# Reshaping a minibinder against a response regulator

The binder covered one helix of the target, the start of another and the neighboring loops, a largely nonpolar surface edged with charged side chains. The target was a two-component system response regulator from Alphaproteobacteria, possibly a single domain of it.

Target sequence: MLIIEDETTLAGLWAELIAGAGFQVALAPDARAARAHLARETPDLIVLDTALPDATGHALCQEIRARAQTRATPLVMTSDCGRDIDAEKGLALGADAYLGKPFCCGDLLDAIHNLIAPSRPGGGQADG

Starting binder, 69 residues: PSADELVAMMRAQGRKILNAPRPSEADLRELRRLFEMYAEVADPGSITFDQVRNFVEFVLDVGQRKINQ

Modelled complex:
Amino acid sequence: MLIIEDETTLAGLWAELIAGAGFQVALAPDARAARAHLARETPDLIVLDTALPDATGHALCQEIRARAQTRATPLVMTSDCGRDIDAEKGLALGADAYLGKPFCCGDLLDAIHNLIAPSRPGGGQADG
Amino acid sequence: PSADELVAMMRAQGRKILNAPRPSEADLRELRRLFEMYAEVADPGSITFDQVRNFVEFVLDVGQRKINQ
Repeated sequence: MLIIEDETTLAGLWAELIAGAGFQVALAPDARAARAHLARETPDLIVLDTALPDATGHALCQEIRARAQTRATPLVMTSDCGRDIDAEKGLALGADAYLGKPFCCGDLLDAIHNLIAPSRPGGGQADG
Repeated sequence: PSADELVAMMRAQGRKILNAPRPSEADLRELRRLFEMYAEVADPGSITFDQVRNFVEFVLDVGQRKINQ
């Protein structure tokens, strides 16, 4: 998974939470780092903050949805603005879930589990 | 210790509890103690404080459930 969050404390807490749930996690502190990571690989889910130092999370959400490799990647947006017009905007731009900070850690894990289908394609590629 | 150092310590203690099949009661008490220290130096009106509190509460709940198994 990729966490795109400039606040070091929050990024670290979410990394521990997600790693504790059994996922590999990478951190990007800004949009530049996130774009570099996405150019190298496609994560199985993205957690994206709306407030980044070098871009809005909404703009980066649009970029992710415009690119064929990441268009379908599950995307959870987070914001310190609560559950208002920014939530509606994020979902309209293609986010799959939106969490207003502060959120319960269970809500983040629930969103991740709901969006990462526990499909088991036979422990690998069945179609060759 | 600074707020940042306390967060690092809480993250490490949280990892210990989350990864252990059966954490001890002392493990849970240590995480709670670290948060009490954090609450003395952090801004209680901040979103960051609330997220740290939510993380600690989640880890303590998980740890307690493992102990109760």

All structures and outcomes came from computation, and none was confirmed by experiment. Binder helix 1 lay along target T9 to G20, while helix 3 reached from that helix to the target's P102 loop and C105. Each trial was compared with the parent, the best design so far.

## Trial 1: R11→V, L18→S, V52→Y

Binder R11 hydrogen-bonded to the target's G12 backbone and paired with E16. Binder L18 touched target G20, and V52 touched target L13. Together, the replacements sharply lowered predicted affinity. No reliable pose emerged, leaving the cause unresolved.

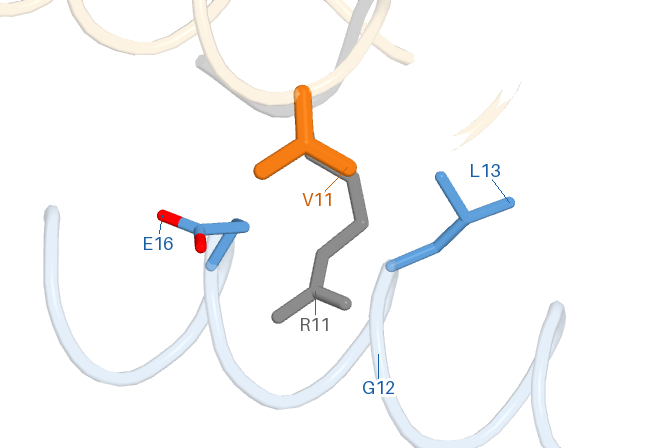
R11→V laid onto the parent's pose near target G12, L13 and E16, with the old side chain gray, the new orange and target residues blue. Each close-up shows one of several predicted models, with close polar atoms joined by dashes; the discussion ignores those that don't recur across predictions.

## Trial 2: R11→M

Binder R11 lay against target G12 and E16, making polar bonds to both. R11→M: essentially no change in predicted binding, so the parent stayed. Methionine touched target G12, L13 and E16, and binder F55 reached target C105. Added packing may have offset the lost bonds.

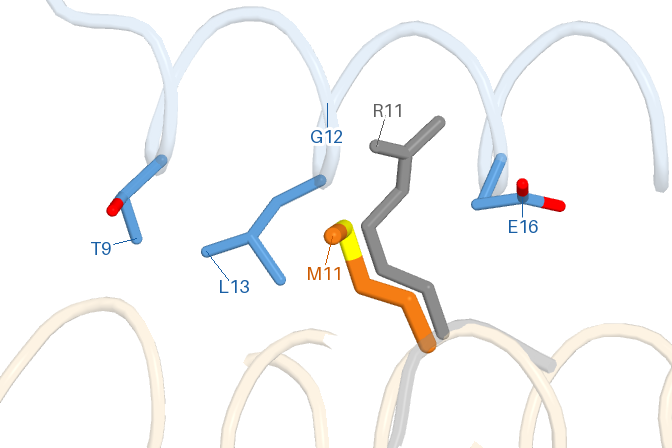
R11→M beside target T9, G12, L13 and E16.

## Trial 3: R15→T, N54→P, F55→H

Binder R15 formed a salt bridge with target E16, N54 hydrogen-bonded to the target's F103 backbone, and F55 covered target L13 and E16. The variant's predicted affinity decreased greatly, and it could not be placed reliably. Proline may have disrupted helix 3, though its effect was not isolated.

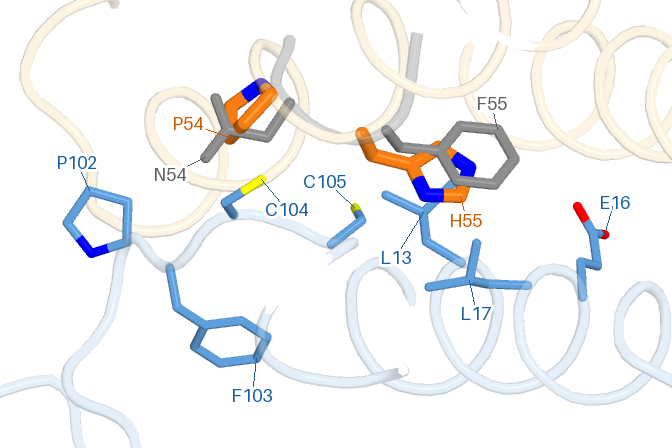
F55→H and N54→P near target L13, E16, F103 and C105.

## Trial 4: F55→I

Binder F55 rested on target L13 and E16. In the model, isoleucine rendered the binder less sticky. It touched target L13, W14 and C105 but missed E16, while binder T48 shifted from target T9 to E7 and L10. The broad ring probably filled this site better.

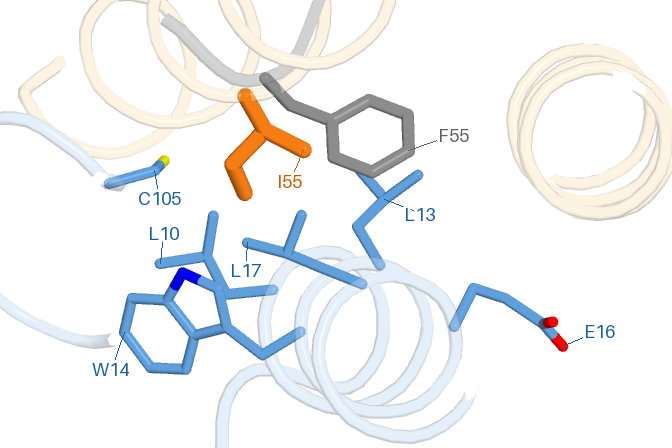
F55→I among target L13, W14, E16 and C105.

## Trial 5: R11→L

Binder R11 still bonded to the target's G12 backbone and E16. Here is what leucine did: it raised predicted affinity, and it entered the parent. L11 contacted target G12, L13 and E16, and binder Q51 gained target L13. Methionine had reached the same residues without benefit, so leucine's branched, less flexible shape probably mattered.

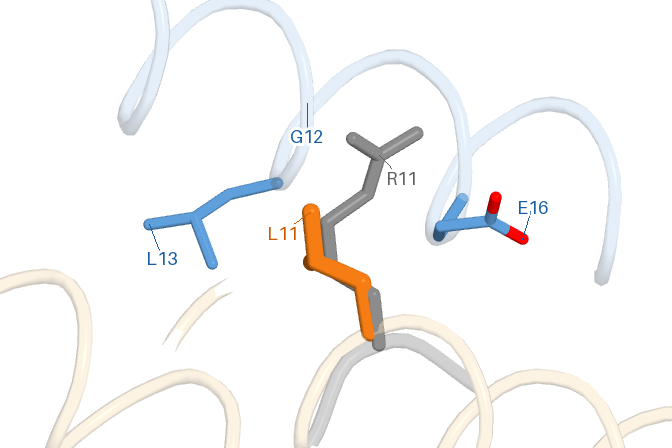
R11→L against target G12, L13 and E16.

## Trial 6: D50→N

Binder D50 leaned on target P102. D50→N: about the same computed binding, and no new parent. Asparagine kept the contact, suggesting that the negative charge mattered little there.

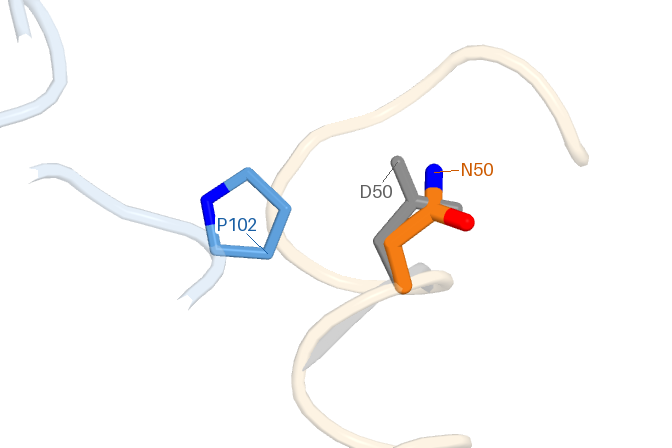
D50→N next to target P102.

## Trial 7: I47→T, N54→D, F55→I

Binder I47 touched target D80 and K101, N54 bonded to the target's F103 backbone, and F55 met target L13 and E16. The variant's modelled affinity fell steeply, with no dependable pose. F55→I had already hurt alone, and the other replacements may have compounded that by weakening the hold on the target's loops.

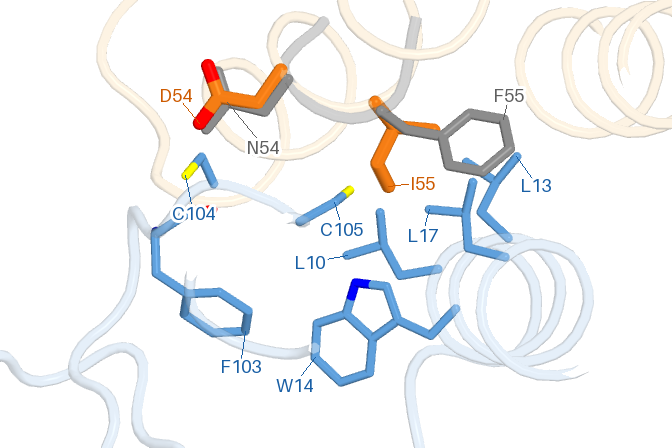
F55→I and N54→D near target L13, W14, F103 and C105.

## Trial 8: N54→Y

Binder N54 made a hydrogen bond to the backbone of target F103. Tyrosine was predicted to render the binder far less sticky, and no trustworthy pose remained. Its bulky ring probably could not fit where the short amide had bonded.

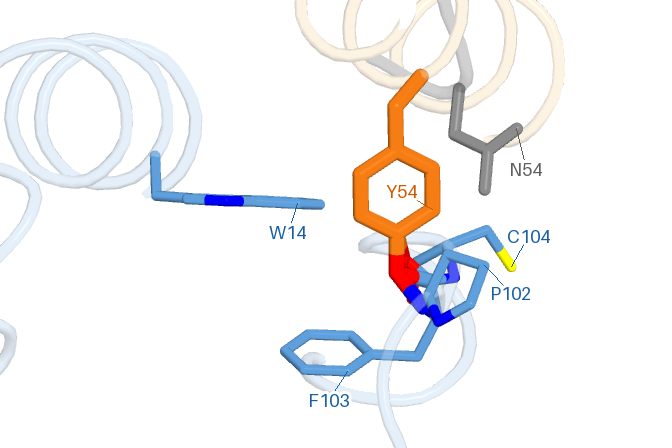
N54→Y beside target W14, P102, F103 and C104.

## Trial 9: L11→V, N54→D, F55→Y

Binder L11 covered target G12, L13 and E16, F55 shared the latter two, and N54 bonded to target F103. This combination greatly lowered expected affinity. V11 kept only target E16, D54 moved to target C104 and the C105 backbone, and Y55 traded target E16 for C105. Binder R15 and L18 also lost packing, suggesting that helix 1 had loosened.

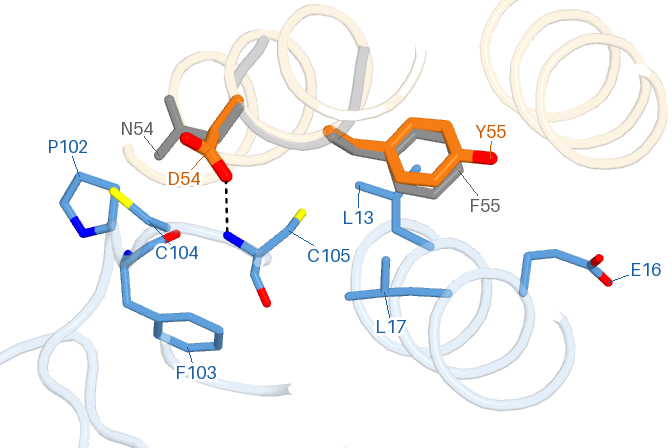
F55→Y and N54→D near target L13, F103, C104 and C105.

## Trial 10: T48→V

Binder T48, early in helix 3, touched target T9. T48→V: a better binder by prediction, and the new parent. Valine contacted target E7, T9 and L10. Exchanging a hydroxyl for a methyl at nearly constant size probably suited the nonpolar surface around target L10.

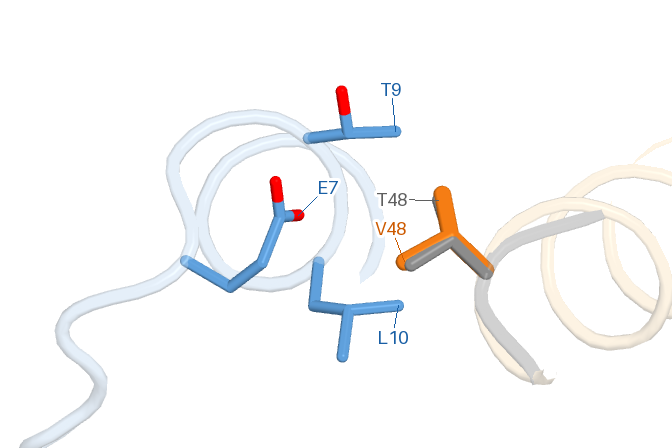
T48→V against target E7, T9 and L10.

## Trial 11: L11→I, R15→D, F55→Q

Binder L11 touched target G12, L13 and E16, R15 paired with target E16, and F55 met target L13, E16 and C105. The variant's computed affinity decreased sharply. I11 kept leucine's partners, D15 made only a backbone hydrogen bond to target E16, and Q55 hydrogen-bonded to target E16 and the L13 backbone. These bonds apparently could not make up for the lost salt bridge and ring.

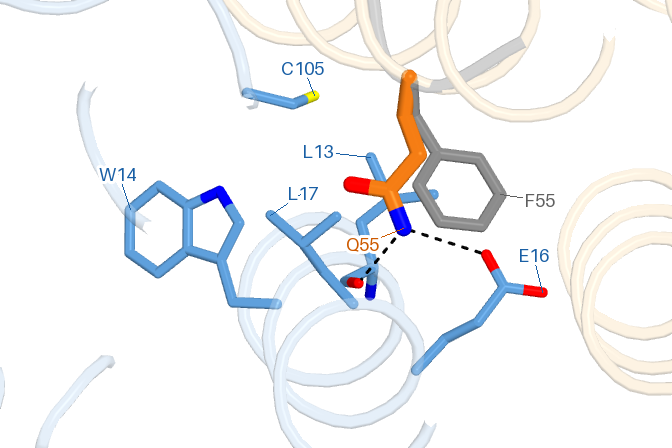
F55→Q among target L13, E16, L17 and C105.

## Trial 12: I47→F, F55→E, F58→M

Binder I47 lay on target D80 and K101, F55 on target L13, E16 and C105, and F58 on target L17, C105 and L109. As modelled, the replacements rendered the binder much less sticky, and its placement became uncertain. Burying a carboxylate near target E16 was one plausible cause.

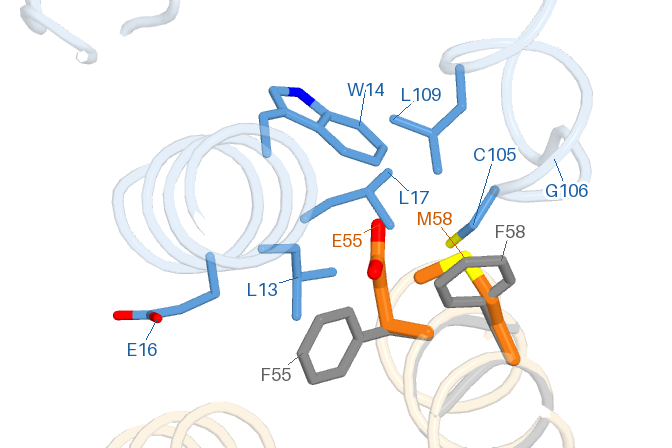
F55→E and F58→M laid onto the parent's pose near target L13, E16, L17, C105 and L109.

## Trial 13: V52→Q

Binder V52 sat against target L13. Here is what glutamine did: it lowered predicted affinity severely. Q52 only grazed target T9 and L13. A longer, polar side chain seemed ill suited to this nonpolar spot.

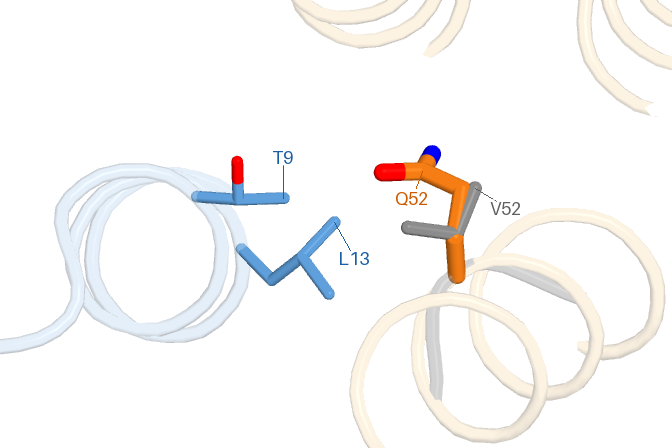
V52→Q beside target T9 and L13.

## Trial 14: G14→A, P44→R, D50→F

Binder G14 in helix 1 and P44 in a loop had no lasting target contact, while D50 touched target P102. The three together: a better predicted binder, and all were carried forward. F50 rested on target P102, while A14 and R44 remained off the interface. Aromatic rings pack well against proline and alanine favors helices, so either might have helped, but no replacement was tested alone.

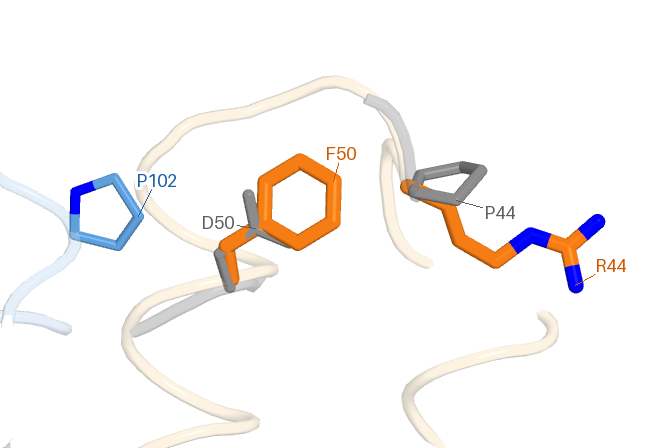
D50→F and P44→R with target P102.

## Trial 15: L11→M

Binder L11 spanned target G12, L13 and E16. The methionine variant's predicted affinity decreased. M11 missed target G12, and binder V52 lost target L13, again suggesting that leucine's shape counted beyond its hydrophobicity.

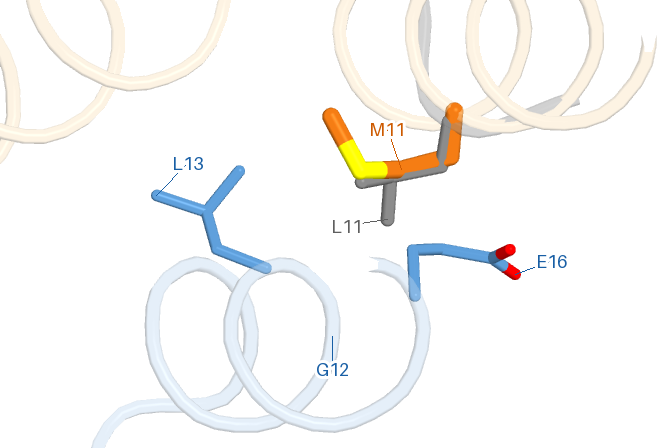
L11→M near target G12, L13 and E16.

## Trial 16: R15→K, V48→D, F50→Y

Binder R15 paired with target E16, V48 touched target E7, T9 and L10, and F50 lay on target P102. The replacements left the binder far less sticky in the model. K15 touched target E16 without a salt bridge, Y50 kept target P102, and D48 touched target L10 close to the acidic E7. Charge repulsion and the missing bridge may both have contributed.

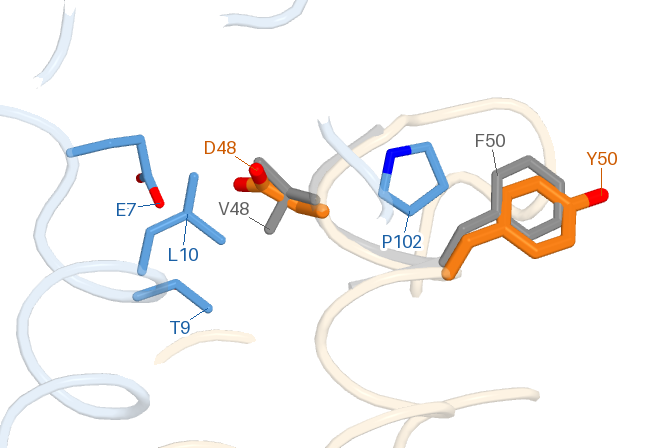
V48→D and F50→Y near target E7, T9, L10 and P102.

## Trial 17: F55→L

Binder F55 now contacted target L13, E16, L17 and C105. Leucine lowered the computed affinity. It kept every partner except target E16, which isoleucine had also missed, so the ring's reach appeared to matter.

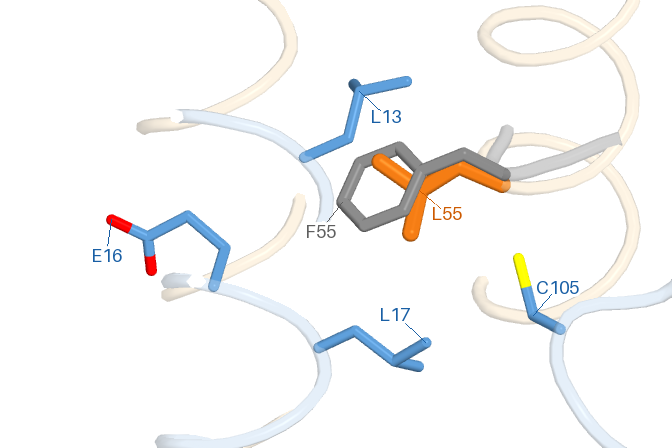
F55→L among target L13, E16, L17 and C105.

## Trial 18: L11→S

Binder L11 lay across target G12, L13 and E16. L11→S: a worse binder by prediction. Serine only brushed target L13 and E16, and binder Q51 lost target L13. The new side chain was probably too small and polar to cover this patch.

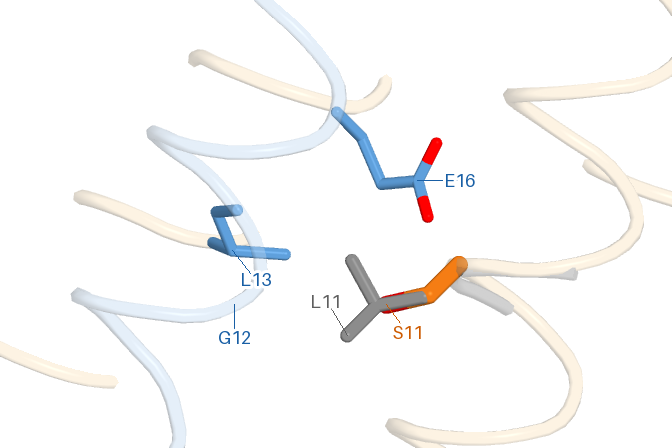
L11→S beside target G12, L13 and E16.

## The resulting design and the target's preferences

The best design came from trial 14 and carried R11→L, G14→A, P44→R, T48→V and D50→F. It was predicted to bind far better than the starting binder, with a confidently modelled interface.

Final sequence: PSADELVAMMLAQARKILNAPRPSEADLRELRRLFEMYAEVADRGSIVFFQVRNFVEFVLDVGQRKINQ

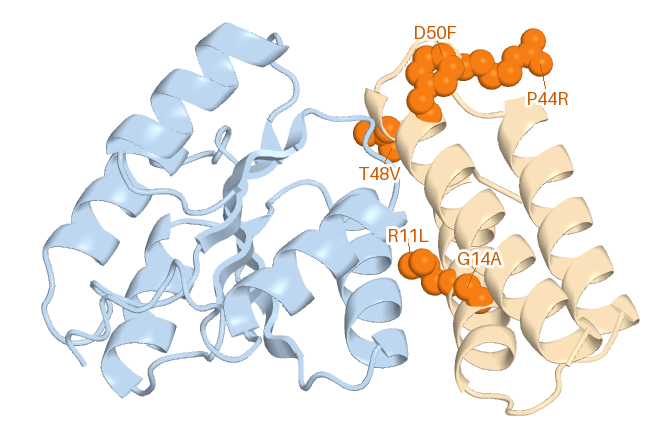
The whole final complex, with the target pale blue, the binder pale orange and side chains that differ from the start as orange spheres.

The predictions favored closely fitted nonpolar packing around target L13: leucine at binder position 11, valine at 52 and phenylalanine at 55, with valine at 48 extending the patch to target L10. Shape mattered, since methionine at 11 and leucine or isoleucine at 55 fell short. Binder F50, over target P102, was favored as part of a set with A14 and R44.

The favored design also kept hydrogen bonds from binder Q51 and N54 to the target's F103 backbone, and a salt bridge from binder R15 to target E16. Of these positions, only 54 was varied alone. Binder F58 covered target L17, C105, G106 and L109, and binder V7, L18 and I47 lined the edges, though their individual contributions remained unknown.

The predictions argued against tyrosine at binder position 54, glutamine at 52 and serine at 11. Less certainly, because the evidence came from combined replacements, they also disfavored acidic side chains facing target E7 or E16.